Engineer: The target is the acyl-coenzyme A thioesterase PaaI from Actinomycetes. The site spans a helical stretch rich in charged residues and the strands beside it.

Target sequence: MTETPQSSSGQSRDEILARLEEIYANDPAVREHGVTLGEVAEGRVVLHREVTADMVNSHEICHGGFLFHLADSALAYCVATFGAAPVTRRAEITYVAPARLGAHLVATARQSVEFGRDRMIEVGIEADGQLVAWFTGHSTSPRVHA

Starting antibody Fv: VH: QVQLQQSRAELARPGASVKMSCKASGYTFTTYFMQWVKQRPGQALEWIGYIDTEDGDTKNNQKFKDKATLTADKSSSTAYMQLSSLTSDDSAVYYCARRYGGLAYWGQGTTLTVSS VL: DIVLTQSPAILSVTPGDSVSLSCRASQSVKILLHWYQQRSHESPRLLITYAKTLASGIPSRFSGNGSGTDFTLNINSVETEDFGMYFCQQQSPDTRTFGGGTKLEIK

Predicted structure:
Amino acid sequence: MTETPQSSSGQSRDEILARLEEIYANDPAVREHGVTLGEVAEGRVVLHREVTADMVNSHEICHGGFLFHLADSALAYCVATFGAAPVTRRAEITYVAPARLGAHLVATARQSVEFGRDRMIEVGIEADGQLVAWFTGHSTSPRVHA
Amino acid sequence: QVQLQQSRAELARPGASVKMSCKASGYTFTTYFMQWVKQRPGQALEWIGYIDTEDGDTKNNQKFKDKATLTADKSSSTAYMQLSSLTSDDSAVYYCARRYGGLAYWGQGTTLTVSS
Amino acid sequence: DIVLTQSPAILSVTPGDSVSLSCRASQSVKILLHWYQQRSHESPRLLITYAKTLASGIPSRFSGNGSGTDFTLNINSVETEDFGMYFCQQQSPDTRTFGGGTKLEIK
Repeated sequence: MTETPQSSSGQSRDEILARLEEIYANDPAVREHGVTLGEVAEGRVVLHREVTADMVNSHEICHGGFLFHLADSALAYCVATFGAAPVTRRAEITYVAPARLGAHLVATARQSVEFGRDRMIEVGIEADGQLVAWFTGHSTSPRVHA
Repeated sequence: QVQLQQSRAELARPGASVKMSCKASGYTFTTYFMQWVKQRPGQALEWIGYIDTEDGDTKNNQKFKDKATLTADKSSSTAYMQLSSLTSDDSAVYYCARRYGGLAYWGQGTTLTVSS
Repeated sequence: DIVLTQSPAILSVTPGDSVSLSCRASQSVKILLHWYQQRSHESPRLLITYAKTLASGIPSRFSGNGSGTDFTLNINSVETEDFGMYFCQQQSPDTRTFGGGTKLEIK
């Protein structure tokens, strides 16, 4: 059995950006939840979200599930910079500090390791420049069919 | 507070070069590309290009490929644009800007006047 | 290049009026369209990102609509601070272009 994993080599920055902007335009799970696409490079992506009133508890602290969604979205877009289709197999998040109502969340995803169709992606989330969460995800890509 | 502070107005002669700066503060400089935009008096905005402040890679509007050279200095959190072979068509206000979705943060602009 | 055509070129209104500004793209830009305000002698200010998402700190009287080729910026109950130029901008990978602008002026 021969598998053909998607390759990251040979793509221009313009092709990477075009792919991610097209994905974003067709991604209501991300776009309709107030996540915006930031900077894009091969193996690195930035996503943003503002902490709004519907995301916080009675102490005005952002619920961890929204931070997980932002980080997982950033992982998926980071994998897409290689032209690969992301499927998250495993992820963990450490909540480092509270993110408060009105904070500007910045998620920066970077690939740390690639092996076969699998990638390890690290995501740091900052709230107004302060780290609030650290996420590590294992992504795998389905075989490409002709 | 995100702030982009641009260098002062420039006066130059045709054929010269100028280098203007954009100093960033209030965020991690290498997280965001720096964008550059031109505006002639009474005219629309023109996108010049961007620089990836982490690795120095650039993308220019084809119109500005041989006109504008973009650089960045991580240690001072400053982006630069050099305009070469100046003509009167280069007289404009030049902005640096940074994304948060669209271009959410703008410098105050640097006015360049090219006159004989 | 993708051409953005804004209309009208000039829109004269009285404070309190509600207005719609149009931006049409020569080919689809999906939702990759942004709106900016520029008051006299000021830097541009982002109002709407990705067609309809209100930028941070922008009053809720501003809203955006559209996808593909036809986009609208709405200002509900114009205030005196709203007079100035409005630009749309598309964010395609090959080109990033701005519309020619709509001037919103007092009647």

Analyst: All structures and binding outcomes here are computed, and none is measured. Numbering runs sequentially along each chain, without an antibody numbering scheme.

Engineer: The first step pairs heavy-chain Y32→L with light-chain Q91→H. The tyrosine rests against target E39, V46 and H48, hydrogen-bonding to H48, while the glutamine bonds to target E21. Does this variant bind more tightly than the start?

Analyst: Yes, it is predicted to, and it becomes the incumbent, the design that subsequent edits build on. The histidine keeps the E21 bond, the leucine packs only against V46, and heavy-chain T28 gains a hydrogen bond to target E126. A smaller side chain may let the loop settle better, but this step cannot separate the edits.

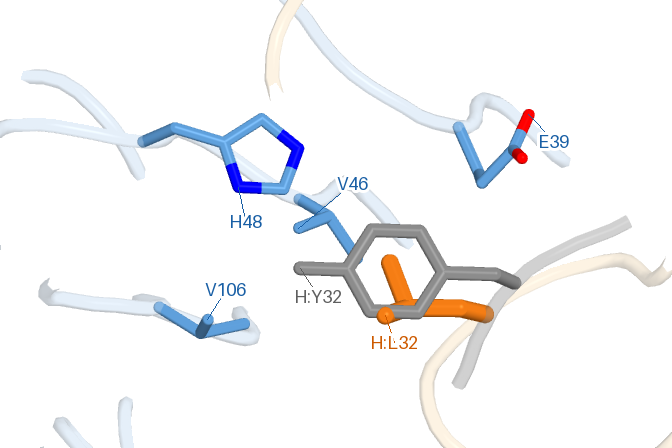
Heavy-chain Y32→L, with the old side chain gray, the new one orange, and target E39, V46, H48 and V106 blue. Dashes in these pictures mark polar contacts in a single prediction; the text follows the consensus of the predictions, so the two can differ.

Engineer: Next come heavy-chain T58→N and light-chain Y50→G. The threonine has no stable target contact. The tyrosine lies against target Y24, T36 and L37, with backbone-mediated hydrogen bonds to R31 and L37. Is binding less or more avid than the incumbent's?

Analyst: Far less avid, by prediction. Neither new residue holds a contact. Glycine strips away a broad aromatic surface, which probably explains the loss, although the heavy-chain edit could contribute.

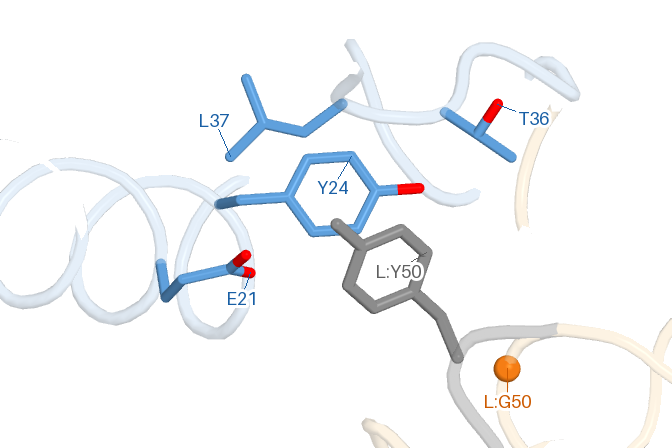
Light-chain Y50→G beside target E21, Y24, T36 and L37.

Engineer: What are heavy-chain Y50→F and light-chain I31→T likely to do to binding? This tyrosine only grazes target R13, while the isoleucine sits against target Y24, A25 and R31.

Analyst: They are expected to diminish it greatly. No reliable bound arrangement emerges, so there are no new contacts to interpret. Shrinking the isoleucine's nonpolar surface or removing the tyrosine's hydroxyl could be responsible.

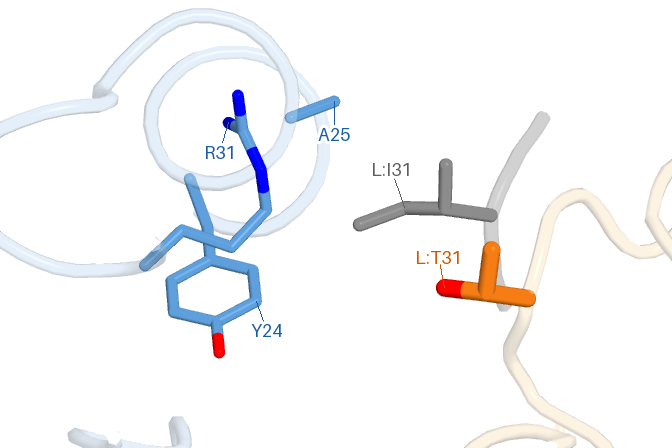
Light-chain I31→T beside target Y24, A25 and R31.

Engineer: Heavy-chain D57 leans on target R13 and forms a salt bridge with it. Tell me what D57→G does to affinity.

Analyst: It leaves predicted affinity about the same, so the incumbent stays. Glycine makes no lasting contact, but heavy-chain E54 gains a salt bridge to target R44. The aspartate may be dispensable because neighbouring heavy-chain acids also face R13.

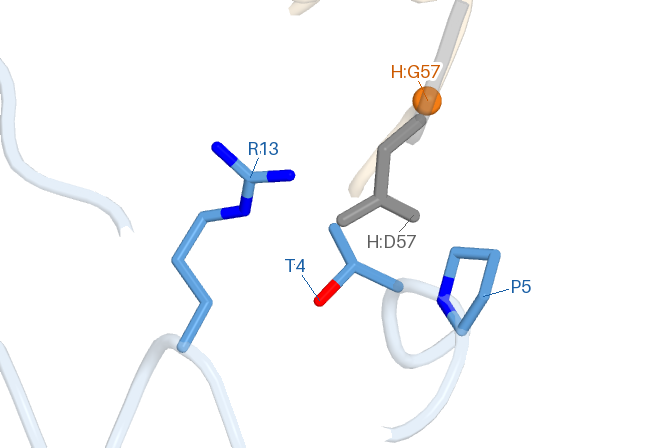
Heavy-chain D57→G beside target T4, P5 and R13.

Engineer: Now heavy-chain D57→G, removing that R13 bridge, comes with heavy-chain Y100→M. The tyrosine contacts target H48, H104, L105 and V106 and bonds to the backbone of R49 and L105. Summarise the consequence.

Analyst: Enhanced binding is predicted, and both edits enter the incumbent. The glycine merely brushes target P5 and R13, the methionine rests on H48, and heavy-chain G101 gains a backbone-to-backbone hydrogen bond with target L37. Since D57→G alone is neutral, methionine probably makes the difference, perhaps because its flexibility lets the loop meet the target strand.

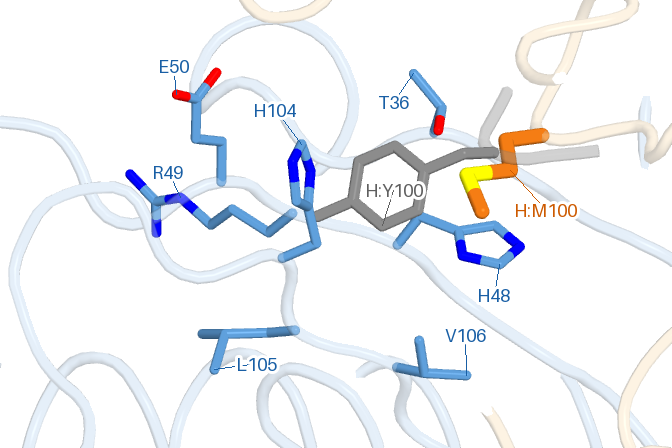
Heavy-chain Y100→M beside target H48, H104, L105 and V106.

Engineer: Light-chain S56 hydrogen-bonds to target E50, and light-chain R96 forms a salt bridge with target D14. With S56→V and R96→Y, is binding tighter than the incumbent's?

Analyst: No, modelled binding is weaker. Valine touches E50 without bonding, the new tyrosine finds no steady partner, and heavy-chain Y50 loses its hydrogen bond to D14. Both edits take polar partners from target carboxylates, so either could be costly.

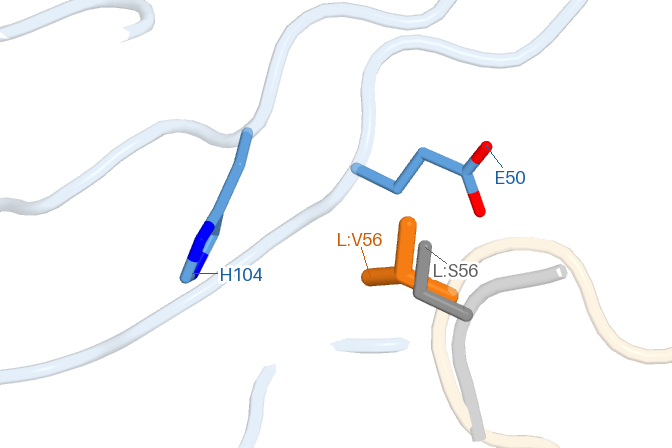
Light-chain S56→V beside target E50 and H104.

Engineer: Consider heavy-chain R99→H with G101→Q. The arginine lies along target L17, G38 and E39, pairs with the charges of E21 and E39, and bonds to the G38 backbone. The glycine has its backbone bond to target L37. Does the variant bind less or more avidly?

Analyst: Much less avidly in the prediction, which gives no trustworthy placement for the antibody. Histidine is shorter than arginine and mostly uncharged, while glutamine adds bulk close to the strand. Either might disrupt the fit.

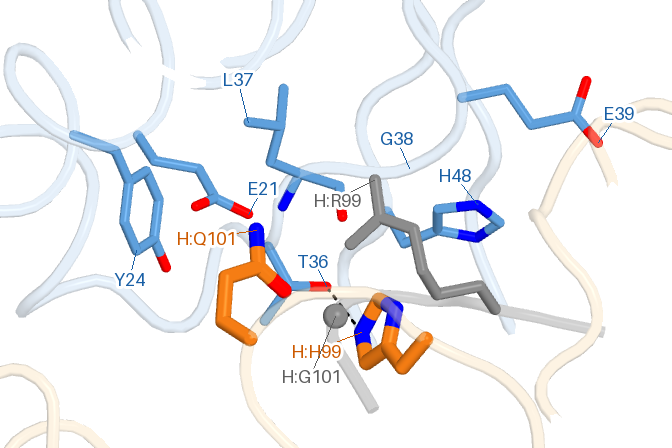
Heavy-chain R99→H and G101→Q beside target E21, L37, G38 and E39.

Engineer: What is the likely effect of light-chain Y50→V and K52→R? The tyrosine now packs against target E21, Y24 and L37, with hydrogen bonds involving E21, R31 and L37. The lysine bridges to target E32 while touching the like-charged R31.

Analyst: Diminished binding is expected. Valine scarcely reaches Y24, and arginine loses the E32 bridge while staying near R31. Lost packing and uncompensated repulsion are both plausible causes.

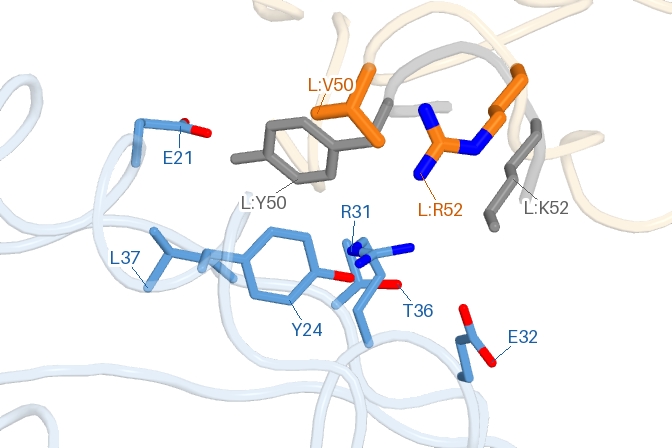
Light-chain Y50→V and K52→R beside target E21, Y24, R31, E32 and L37.

Engineer: In the incumbent, heavy-chain L32 only skims target E39, V46 and H48. Tell me what the reversal L32→Y does to affinity.

Analyst: It lowers computed affinity, so leucine stays. Tyrosine regains its packing on E39 and H48 and its H48 bond, but heavy-chain Q35 loses a hydrogen bond to E39 and heavy-chain R99 stops packing there. The ring seems to make its contacts at its neighbours' expense.

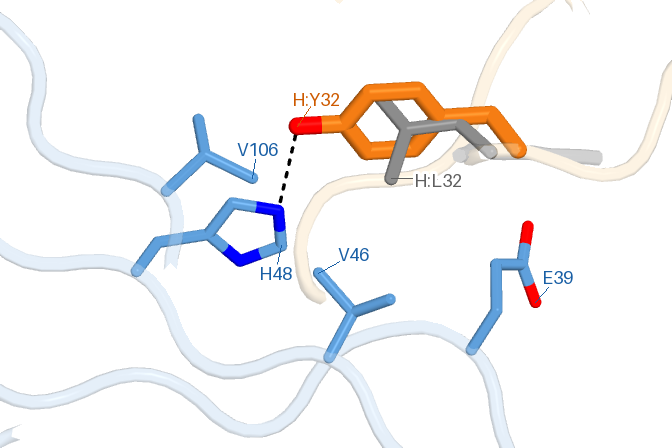
Heavy-chain L32→Y beside target E39, V46, H48 and V106.

Engineer: Light-chain L32 presses against target E21. Summarise the binding consequence of L32→S.

Analyst: Predicted binding is enhanced, and serine joins the incumbent. It hydrogen-bonds to E21, and heavy-chain Y50 gains packing against target D14. A small hydroxyl probably suits the E21 carboxylate better than a hydrocarbon does.

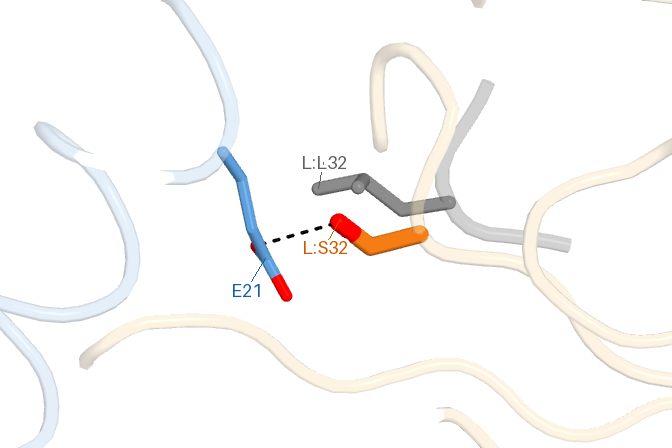
Light-chain L32→S beside target E21.

Engineer: Heavy-chain D52 forms salt bridges with target R13 and R44, and light-chain K30 with target E22. Do D52→N and K30→S together tighten binding?

Analyst: No, it is predicted to weaken. Asparagine only grazes R13, and serine hardly reaches target E22 and A25. Target R44 finds other heavy-chain partners, apparently without making up for the lost charge pairs. Each edit's share is unclear.

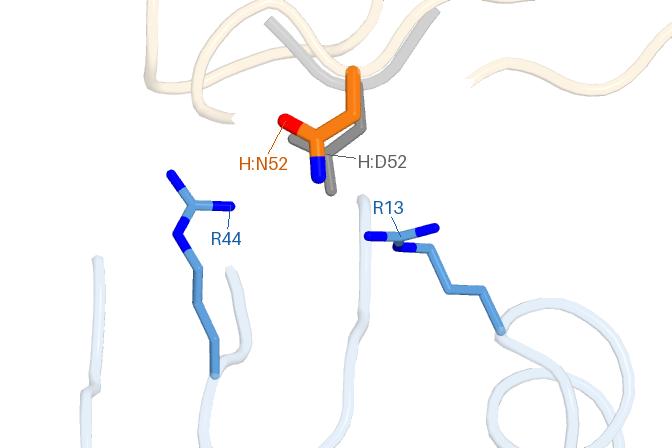
Heavy-chain D52→N beside target R13 and R44.

Engineer: Heavy-chain F33→R now accompanies heavy-chain D52→N. The phenylalanine lies against target R13 and E39, and the aspartate bridges to target R13 and R44. Is binding less or more avid?

Analyst: Far less avid, as modelled, and the antibody shifts on the target. The new arginine pairs with target D14 and E39, and asparagine bonds to E39, but neither holds R13. Making this patch more positive probably suits the target's arginines poorly, despite the new salt bridges.

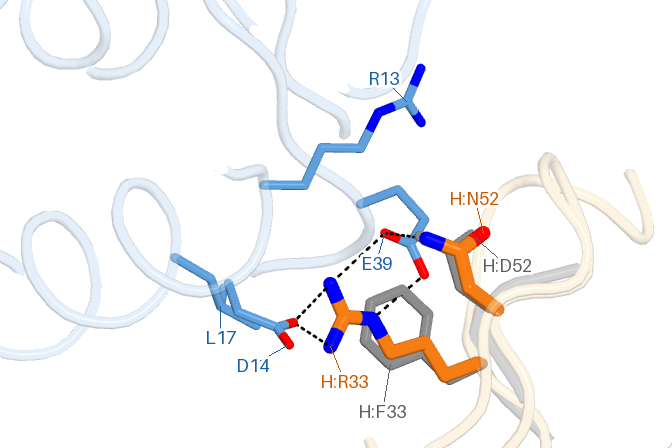
Heavy-chain F33→R and D52→N beside target R13, D14, L17 and E39, with the old binder laid onto the new pose.

Engineer: What is heavy-chain R99→W likely to do? The arginine currently contacts target L17, bonds to the G38 backbone and forms a salt bridge with E39.

Analyst: It is expected to diminish binding. Tryptophan keeps only packing against E39, and light-chain Y50 loses its bond to the target L37 backbone. Heavy-chain R98 picks up an E39 bridge, which suggests that position 99 needs arginine's reach and hydrogen bonding beyond its charge.

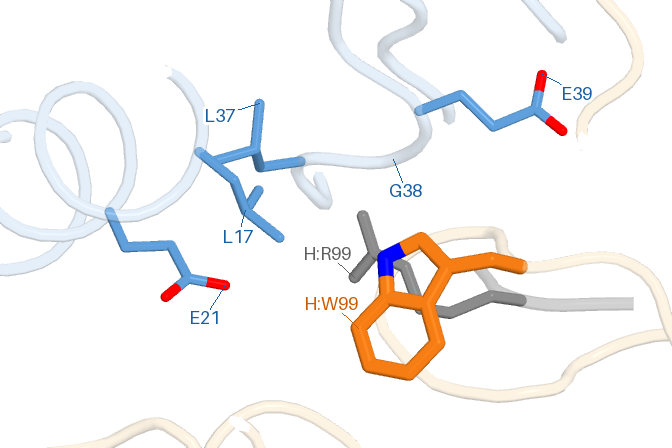
Heavy-chain R99→W beside target L17, G38 and E39.

Engineer: Take heavy-chain G26→R with light-chain Y50→W. The glycine just brushes target D128 and G129. The tyrosine covers target E21, Y24, T36 and L37, with hydrogen bonds to E21, R31 and L37. Tell me what happens to affinity.

Analyst: Predicted affinity falls. Arginine remains as peripheral as glycine. Tryptophan preserves the packing and backbone-mediated bonds but loses the E21 hydrogen bond, and heavy-chain Y50 lets go of target D14. The missing hydroxyl may matter, though the pair does not isolate it.

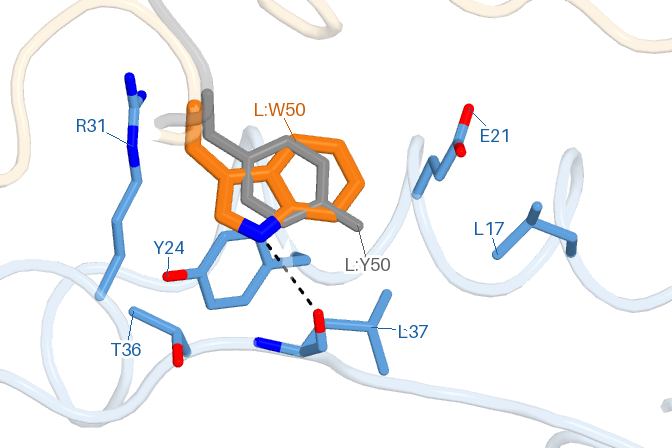
Light-chain Y50→W beside target E21, Y24, R31, T36 and L37.

Engineer: Heavy-chain G101 bonds backbone to backbone with target L37. Summarise the consequence of G101→L.

Analyst: Greatly reduced binding is predicted. Leucine reaches target T36, H48 and H104, but the L37 bond disappears, as do heavy-chain hydrogen bonds from Q35 to target E39 and from Y50 to target D14. Bulk here probably pushes the loop off the strand, which would also fit the earlier glutamine variant.

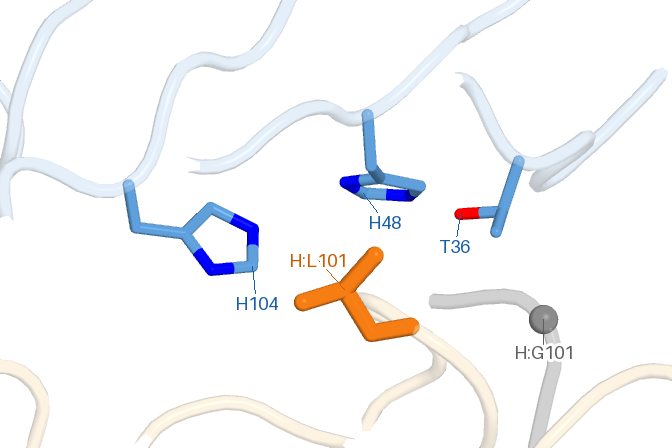
Heavy-chain G101→L beside target T36, H48 and H104, with the old binder laid onto the new pose.

Engineer: Heavy-chain G26 has only glancing contact with target D128 and G129. Does the G26→H variant bind more tightly than the incumbent?

Analyst: No, computed binding is essentially unchanged, and the edit is not kept. Histidine skims the same target loop, so this position probably lies too far out to matter much.

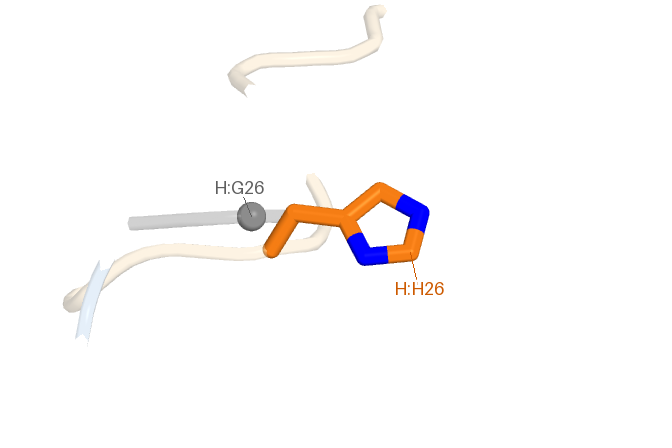
Heavy-chain G26→H, with no target residue close enough to be drawn.

Engineer: Which design comes out best overall?

Analyst: The incumbent carrying heavy-chain Y32→L, D57→G and Y100→M with light-chain L32→S and Q91→H. It is predicted to bind far better than the start, and its interface is modelled with confidence.

Final sequence: VH: QVQLQQSRAELARPGASVKMSCKASGYTFTTLFMQWVKQRPGQALEWIGYIDTEDGGTKNNQKFKDKATLTADKSSSTAYMQLSSLTSDDSAVYYCARRMGGLAYWGQGTTLTVSS VL: DIVLTQSPAILSVTPGDSVSLSCRASQSVKISLHWYQQRSHESPRLLITYAKTLASGIPSRFSGNGSGTDFTLNINSVETEDFGMYFCQQHSPDTRTFGGGTKLEIK

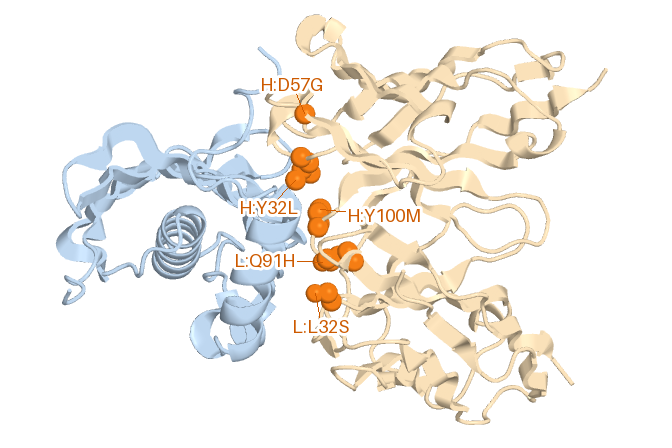
The whole final complex, with the target pale blue, the binder pale orange and the side chains that differ from the start as orange spheres.

Engineer: What does this target want from a binder?

Analyst: The predictions favor a close fit to the target strand from L37 to E39, with arginine at heavy-chain 99, glycine at heavy-chain 101 and, judging from paired edits, tyrosine at light-chain 50. They prefer leucine at heavy-chain 32 and probably methionine at heavy-chain 100 over tyrosine, and a small hydrogen-bonding side chain at light-chain 32 facing target E21.

Paired edits also support, less firmly, keeping nonpolar packing at heavy-chain F33 and light-chain I31, along with complementary charges: heavy-chain D52 against target R13 and R44, and light-chain K30, K52 and R96 against target E22, E32 and D14, respectively. The predictions disfavor crowding the strand, adding positive charge near target R13, and gaining local contacts at the cost of neighbouring hydrogen bonds.